The target was a DUF3791 domain-containing protein from Eggerthellaceae: MSEIERRKIDFSVFLLHRLSDRFERPAAHLYRELEPAKVFEGYVIPYYDVLHTLGEEYLVEDVIAYARNRGVML

The starting design was an antibody Fv, numbered sequentially along each chain: VH: EVQLVESGGGLVQPGGSLRLSCAASGFNFSRSYIHWVRQSPGKGLEWVARIYVGFDIIRYADSVKGRFTISADTSKNTAYLQMNSLRAEDTAIYYCSRRDVSAGGALGYWGQGTLVTVSS VL: DIQMTQSPILLSASVGDRVTITCRASQDISNNLAWYQQRTNGSPRLLIYSASSLQSGVPSRFSGSRSGTDFTLTISSLQPEDIADYYCQQIWSSAFTFGAGTKVEIK

Structure prediction before any mutation:
Amino acid sequence: MSEIERRKIDFSVFLLHRLSDRFERPAAHLYRELEPAKVFEGYVIPYYDVLHTLGEEYLVEDVIAYARNRGVML
Amino acid sequence: EVQLVESGGGLVQPGGSLRLSCAASGFNFSRSYIHWVRQSPGKGLEWVARIYVGFDIIRYADSVKGRFTISADTSKNTAYLQMNSLRAEDTAIYYCSRRDVSAGGALGYWGQGTLVTVSS
Amino acid sequence: DIQMTQSPILLSASVGDRVTITCRASQDISNNLAWYQQRTNGSPRLLIYSASSLQSGVPSRFSGSRSGTDFTLTISSLQPEDIADYYCQQIWSSAFTFGAGTKVEIK
């Protein structure tokens, strides 16, 4: 596994736990709700270079907006 | 070279409407956050709105929410600010700015600004 | 919203003086703080990002520091071309906020 791939995975795990804290729901359950909209594999991971420098609150709000635009009921 | 050029400013009556444009070049527009920031004459800077262009992820300042609409047209590399129900306090120089990933996400690129005057 | 309390509002100093401008954030923002310069009739120009990192092309007499929620912009030796307004900005939250600004002038 490359270092950049590791950073993308770590970033995704970090973000998932912030979402878990925000919605007070288990991370595994949130991941399954986000998966059909490809939130991680279609947005967070491919756009890591843009997203990882956002402030934490900004990042969480942008990812929530992305998911809601794709029909995820959060 | 990154360039941002604002246009569309002018004089408008209270309650009127105006559309600002921000023509962009020299970067990947669809992967960019574009911001509008305004400055009243003799006063400080105020963030107005932003858009993540490729995904239409949008946020507004509370002072303009419901009256202003930010949008982008990737075929023209241009962002827009539609301003409706204008008030005297909206009088300002309006800048468009681009988030700079290599500068920790700060606003590293700014246009020259376009003046909007709202007066009866 | 996160409030940025910037001081002083007006700073008069002589060429060669060390000048210091401060901003206080109303909550923890980590190092998500930028400093901008704006000369008369000019657009804002990024000076410092991530609280202490110098933007490319900015003279080394500019520096930034952080202590908790207190942030400082320092000009080690004021030059005539540094006459400008200076603003801090937080980028921690999605609703960016700026400090009220500091006008720097030569006395």
């Amino acid at each position: 596994m490359s270092e950049i791939e590791r950073r993308k995975i770590d970033f995704s795990v970090f973000l998932l736990h912030r979402l878990s804290d925000r919605f007070e729901r288990p991370a595994a359950h949130l991941y399954r709700e986000l998966e059909p909209a490809k939130v991680f594999e279609g947005y967070v991971i491919p756009y890591y270079d843009v997203l990882h420098t956002l402030g934490e609150e900004y990042l969480v709000e942008d990812v929530i907006a992305y998911a809601r635009n794709r029909g995820v009921m959060l | 070279e990154v360039q941002l050029v604002e246009s569309g400013g002018g004089l408008v009556q209270p309650g009127g409407s105006l559309r600002l444009s921000c023509a962009a070049s020299g970067f990947n527009f669809s992967r960019s956050y574009i911001h509008w920031v305004r400055q009243s004459p003799g006063k400080g800077l105020e963030w107005v709105a932003r858009i993540y262009v490729g995904f239409d992820i949008i946020r507004y300042a509370d002072s303009v929410k419901g009256r202003f609409t930010i949008s982008a047209d990737t075929s023209k590399n241009t962002a827009y600010l539609q301003m409706n129900s204008l008030r005297a306090e909206d009088t300002a120089i309006y800048y468009c700015s681009r988030r700079d990933v290599s500068a920790g996400g700060a606003l590293g690129y700014w246009g020259q600004g376009t003046l909007v005057t709202v007066s009866s | 919203d996160i409030q940025m309390t910037q001081s002083p509002i007006l700073l008069s100093a002589s060429v060669g003086d060390r000048v210091t401008i401060t901003c206080r954030a109303s909550q923890d923002i980590s190092n998500n703080l930028a400093w901008y310069q704006q000369r008369t009739n000019g657009s804002p120009r990024l000076l410092i990002y991530s609280a202490s990192s110098l933007q490319s092309g900015v003279p080394s007499r500019f520096s930034g520091s952080r202590s908790g929620t207190d942030f400082t912009l320092t000009i080690s030796s004021l030059q005539p071309e540094d006459i400008a307004d200076y603003y801090c900005q937080q980028i921690w939250s999605s609703a960016f906020t700026f400090g009220a600004g500091t006008k720097v002038e030569i006395k």

All structures and binding effects here are model predictions, and experiments might show otherwise.

The first mutant combined VH R31N with VL W92I, and was predicted to bind far more loosely than the starting design. VH R31 had lain against target Y47 and formed a salt bridge with target D49, while VL W92 had covered target E56 and E57. The mutant could not be placed reliably, but losing both a charge pair and a broad aromatic surface was a plausible cause.

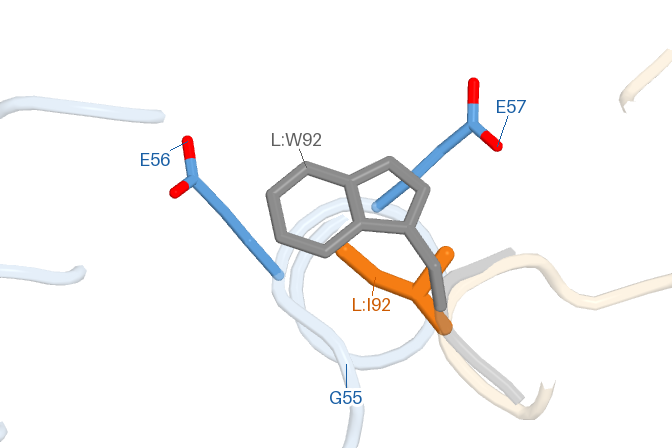
VL W92I on the earlier pose near target G55, E56 and E57, with the old side chain gray, the new one orange and target residues blue. Here and below, any dashes link polar atoms that lie close in one sampled model; only those that persist from model to model count as bonds in the text.

Swapping in VH R50E and VL S94P left a much weaker predicted binder. VH R50 had hydrogen-bonded to target Y58 and paired with target D62, which glutamate would probably repel. Proline also removed the hydroxyl of VL S94, a residue that had hydrogen-bonded to target E61.

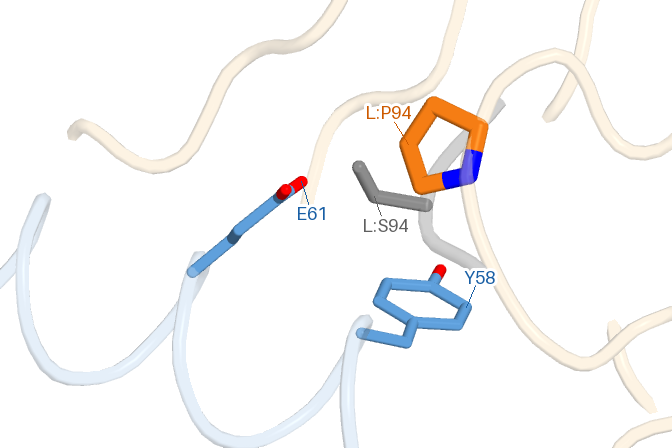
VL S94P on the earlier pose, beside target Y58 and E61.

Carrying VH R50I and VH V101P, the binder formed a far weaker modelled interaction than the current lead. Isoleucine avoided charge repulsion but could not replace the salt bridge to target D62. VH V101 had only grazed the target, although proline there may have distorted CDR-H3.

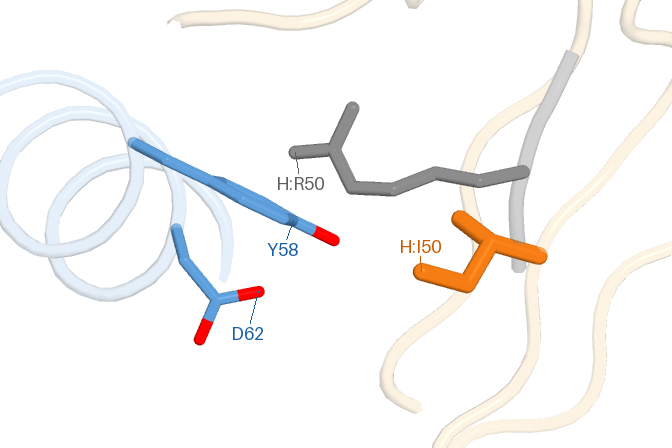
VH R50I beside target Y58 and D62.

The next mutant joined VH G105S to VL S93A, S94G and F96W, and its computed binding was far looser. VL S93 had rested on target E57, and VL S94 and F96 on target Y58. Shrinking both serines while enlarging the ring may have spoiled the fit of CDR-L3.

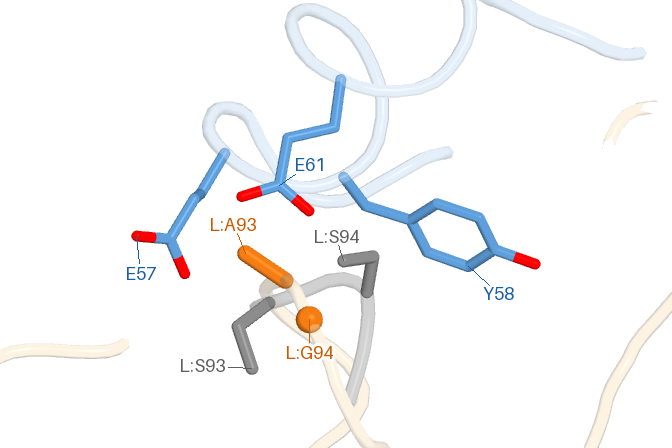
VL S94G and S93A on the earlier pose, near target E57, Y58 and E61.

Introducing VH R31H, I57K and R59K with VL S94K greatly weakened predicted binding. VH I57 had sat against target Y43, D62 and Y66, and the arginines had paired with target D49 and E61. Lysines might seem suited to so acidic a surface, but the result suggested that shape and charge placement also mattered.

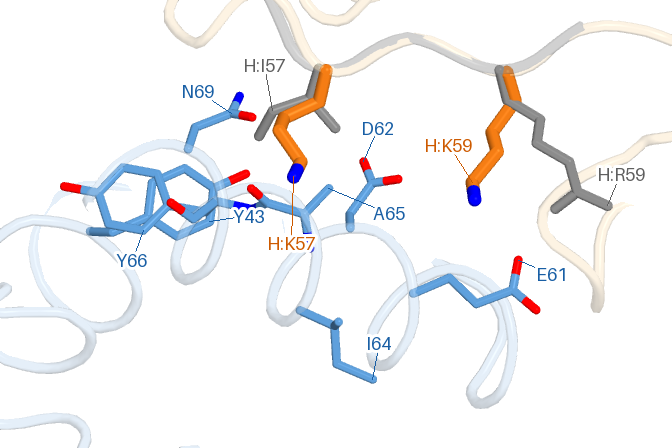
VH I57K and R59K on the earlier pose, near target Y43, E61, D62 and Y66.

With VH R50V and R99K, the modelled interaction fell far below that of the current lead. Valine gave up the salt bridge to target D62. Lysine kept the charge of VH R99, but perhaps could not reproduce its hydrogen bonds to target T53 and the backbone of target V50.

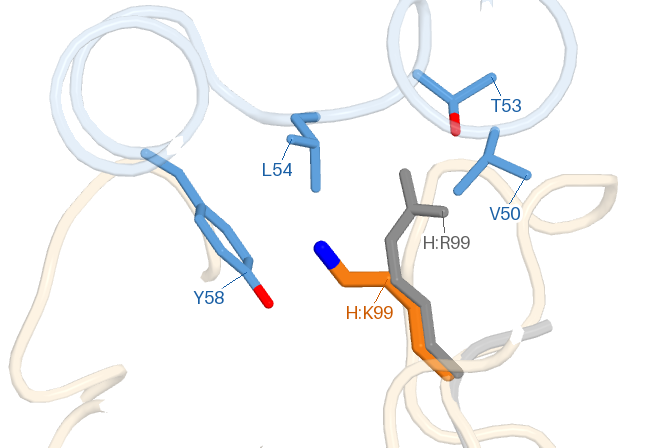
VH R99K on the earlier pose, near target V50, T53, L54 and Y58.

VH I57V and VL S94G were evaluated together, giving a far looser predicted binder. Both edits trimmed side chains, the first beside target Y43 and Y66 and the second beside target Y58 and E61. No dependable structure emerged to show which small loss was so costly.

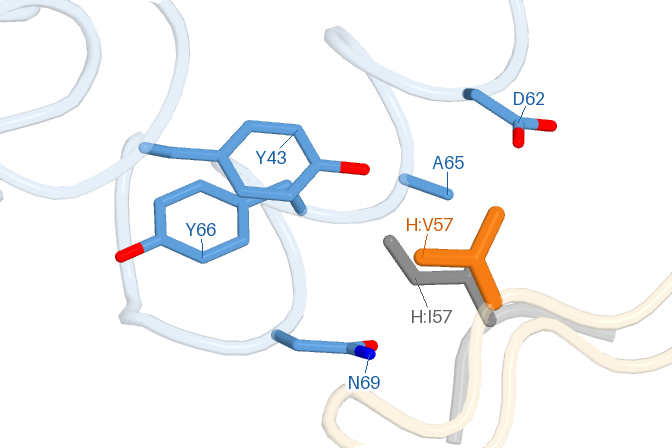
VH I57V on the earlier pose, near target Y43, D62 and Y66.

Substituting VH R31K, Y33L and R50S along with VL F96Y left the binder much weaker in the prediction. VH Y33 had contacted target V50, L54 and Y58 and, like VH R50, had made a polar link to target D62. Leucine and the short serine probably left that carboxylate without its partners.

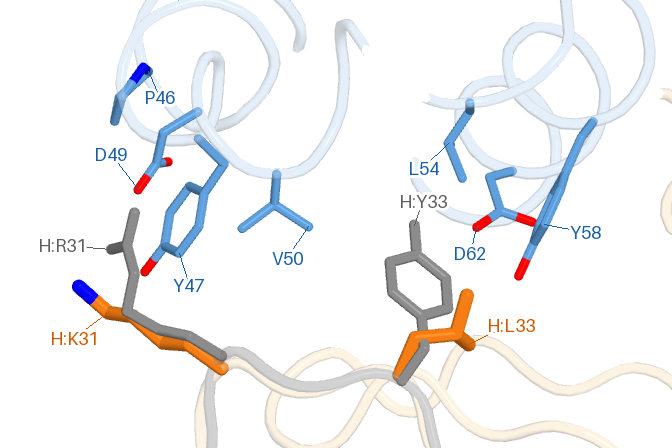
VH Y33L and R31K on the earlier pose, near target Y47, D49, Y58 and D62.

Bearing VH I57N and R99S plus VL N32H and I91L, the binder formed a weaker computed interaction than the current lead. Both VL positions had been marginal contacts. Likelier causes were the polar asparagine beside target Y43 and Y66, and a serine too short to reach target T53.

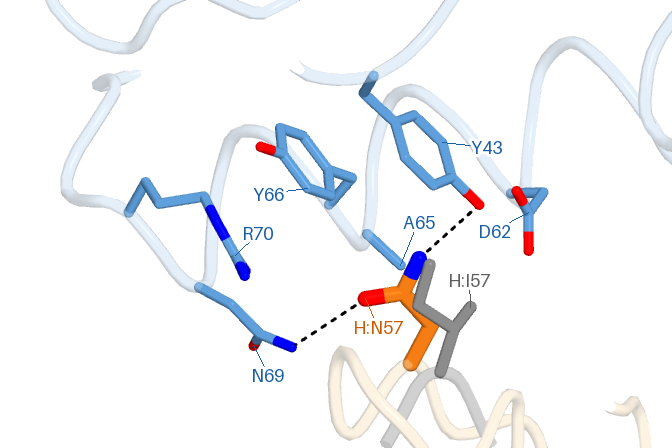
VH I57N near target Y43, D62 and Y66.

Pairing VH R59N with VL S94W gave a mutant expected to bind more loosely. Both original residues had engaged target E61. Asparagine could not maintain the salt bridge, and tryptophan may have crowded the site, though this mutant too lacked a reliable pose.

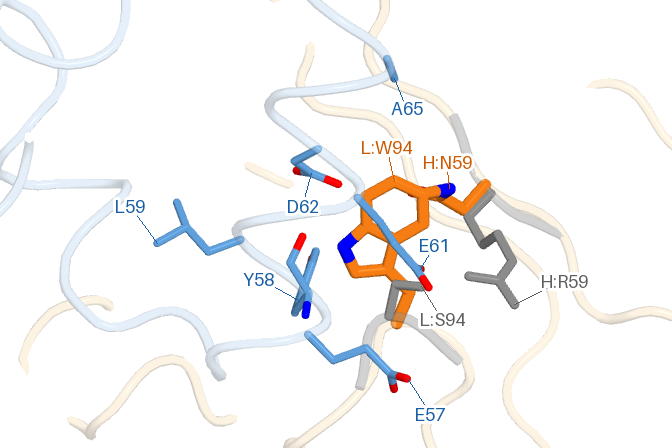
VL S94W and VH R59N on the earlier pose, near target E57, Y58 and E61.

Swapping in VH R99Q and V101T produced a stronger predicted binder, which replaced the starting design as the current lead. Whereas the arginine had bonded to target V50 and T53, VH Q99 lay against target Y58 and hydrogen-bonded to it. VH T101 settled onto target V50, which valine had only brushed. A neutral amide thus appeared to serve well at VH 99, although the two edits shared the credit.

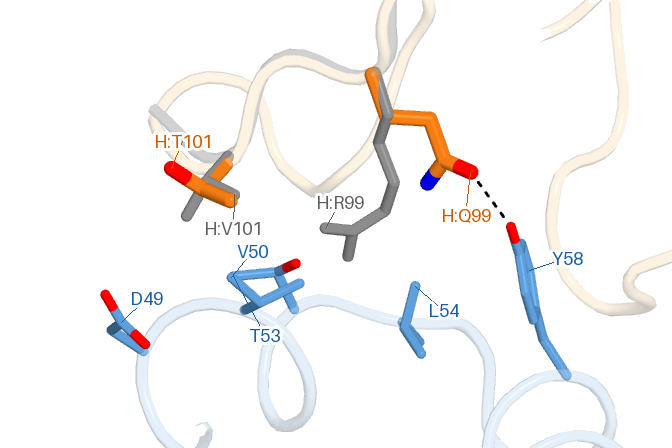
VH R99Q and V101T near target D49, V50, T53 and Y58.

Carrying VH D56S and T101V, the binder made a far weaker modelled interaction than the current lead. The return to valine removed the threonine that had rested on target V50, while VH D56 had scarcely reached target N69. This hinted that the threonine hydroxyl mattered, but an effect of the lost aspartate on CDR-H2 could not be excluded.

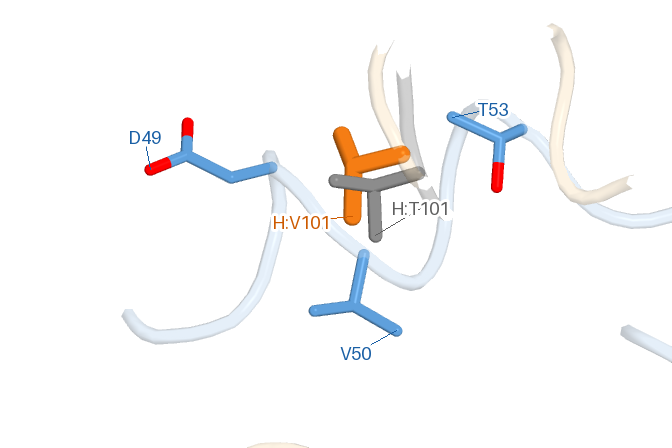
VH T101V near target D49, V50 and T53.

Next came VH R50W with VL S93R, and predicted binding was far looser. VL S93 was by now only a glancing contact. Tryptophan could in principle lie against target Y58, but it was bulky and offered target D62 no countercharge.

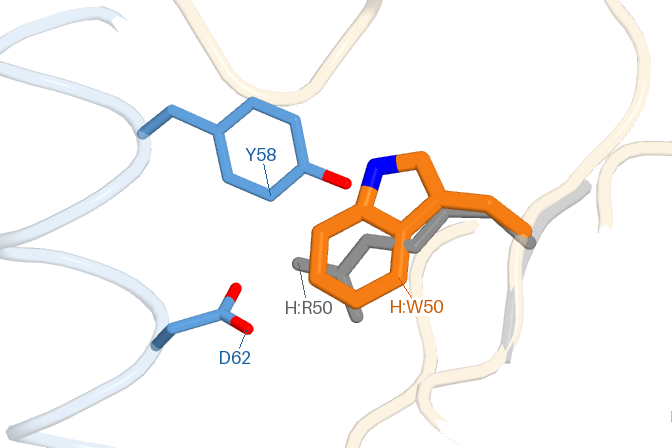
VH R50W on the earlier pose, beside target Y58 and D62.

Introducing VH Y52F and VL I91S made the binder much stronger in the prediction, and both edits were carried forward. Without its hydroxyl, the VH 52 ring exchanged contact with target Y43 for target Y47, perhaps fitting this aromatic patch better. VL S91, like the isoleucine, only skimmed target G55 and Y58. These modest changes did not fully explain so large a gain.

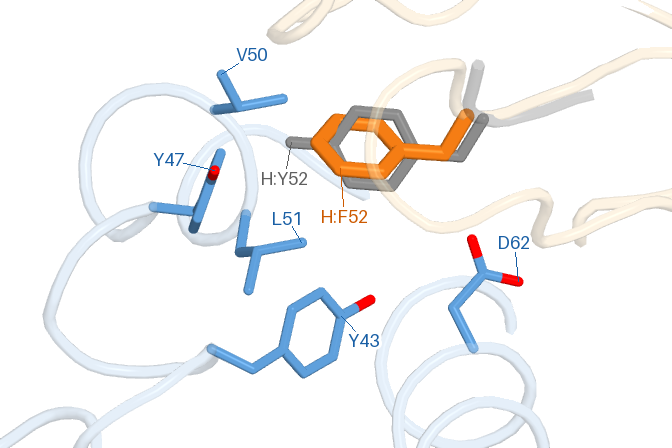
VH Y52F near target Y43, Y47 and V50.

With VH S102G and VL I29V, the computed interaction roughly matched that of the current lead, which was retained. VH G102 edged toward target D49 and T53, and the VH A103 backbone gained a hydrogen bond to the latter, while VL 29 still made no steady contact. Losses elsewhere, including VL S94 contacts with target Y58 and E61, may have offset the gains.

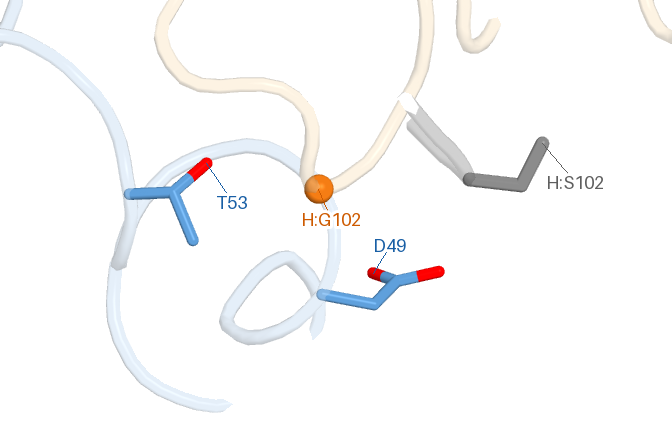
VH S102G near target D49 and T53, with the old binder laid onto the new pose.

A mutant combining VH Y33K, R50H and G104K with VL N32Y was predicted to bind far more loosely. VH K33 formed a salt bridge with target D62, and VL Y32 bonded to the backbone of target T53 and L54. These gains apparently could not repay the loss of the VH R50 salt bridge and of VH Y33 packing against target V50 and L54.

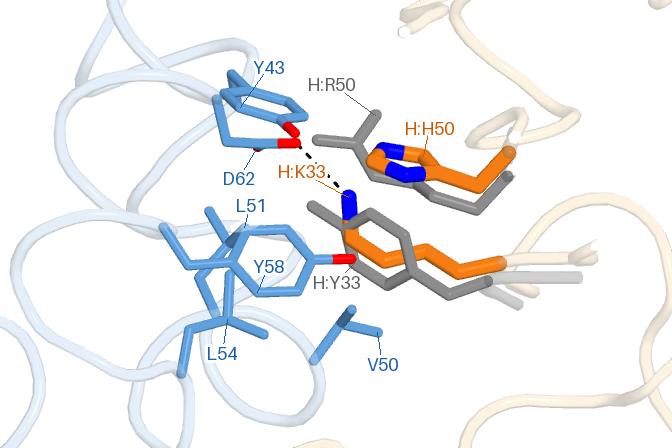
VH Y33K and R50H near target V50, L54, Y58 and D62.

Substituting VH N28D, G54A, D100L and S102G strengthened predicted binding, and this mutant became the current lead. The new residues touched the target lightly at most, but VH F52 gained contact with target V50, VH T101 with target D49, and the VH A103 backbone with target T53. The benefit therefore seemed indirect, perhaps arising from loop shape. Since VH S102G had brought no net gain alongside VL I29V, the other edits probably contributed.

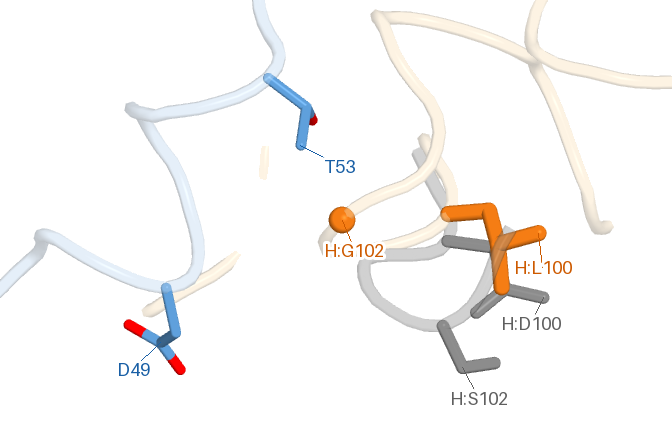
VH S102G and D100L near target D49 and T53, with the old binder laid onto the new pose.

Bearing VH H35A and G102L, the binder formed a weaker modelled interaction than the current lead. VH L102 leaned on target D49 while VH T101 lost that contact, and alanine removed the slight contact of VH H35 with target Y58. Although new contacts appeared at target Y43 and E57, the loops may have needed glycine's flexibility or histidine's support.

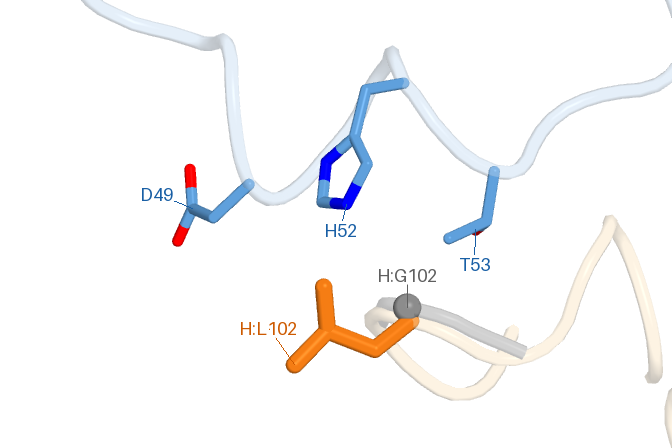
VH G102L near target D49, H52 and T53.

The best design overall carried VH N28D, Y52F, G54A, R99Q, D100L, V101T and S102G with VL I91S, and was predicted to bind far more strongly than the starting design: VH: EVQLVESGGGLVQPGGSLRLSCAASGFDFSRSYIHWVRQSPGKGLEWVARIFVAFDIIRYADSVKGRFTISADTSKNTAYLQMNSLRAEDTAIYYCSRQLTGAGGALGYWGQGTLVTVSS VL: DIQMTQSPILLSASVGDRVTITCRASQDISNNLAWYQQRTNGSPRLLIYSASSLQSGVPSRFSGSRSGTDFTLTISSLQPEDIADYYCQQSWSSAFTFGAGTKVEIK

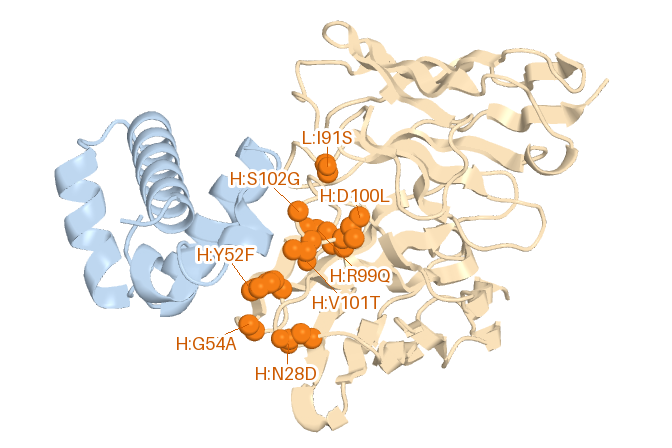
The final complex, with the target pale blue, the binder pale orange and side chains that differ from the start as orange spheres.

Taken together, the predictions favored a binder that surrounded target Y58 with VH Y33, R50 and Q99 and VL F96, and that met target D49, D62 and E61 with arginines at VH 31, 50 and 59, respectively. The patch of target Y43, Y47 and Y66 suited the nonpolar VH F52, F55 and I57, while VL W92 spread its ring over target G55 to E57. In CDR-H3, threonine at VH 101 and glycine at VH 102 accompanied backbone hydrogen bonds to target T53. The predictions disfavored replacing those arginines or VH Y33, making VH I57 smaller or polar, and altering VL W92 or S94, although each of these edits was tested only in combination with others.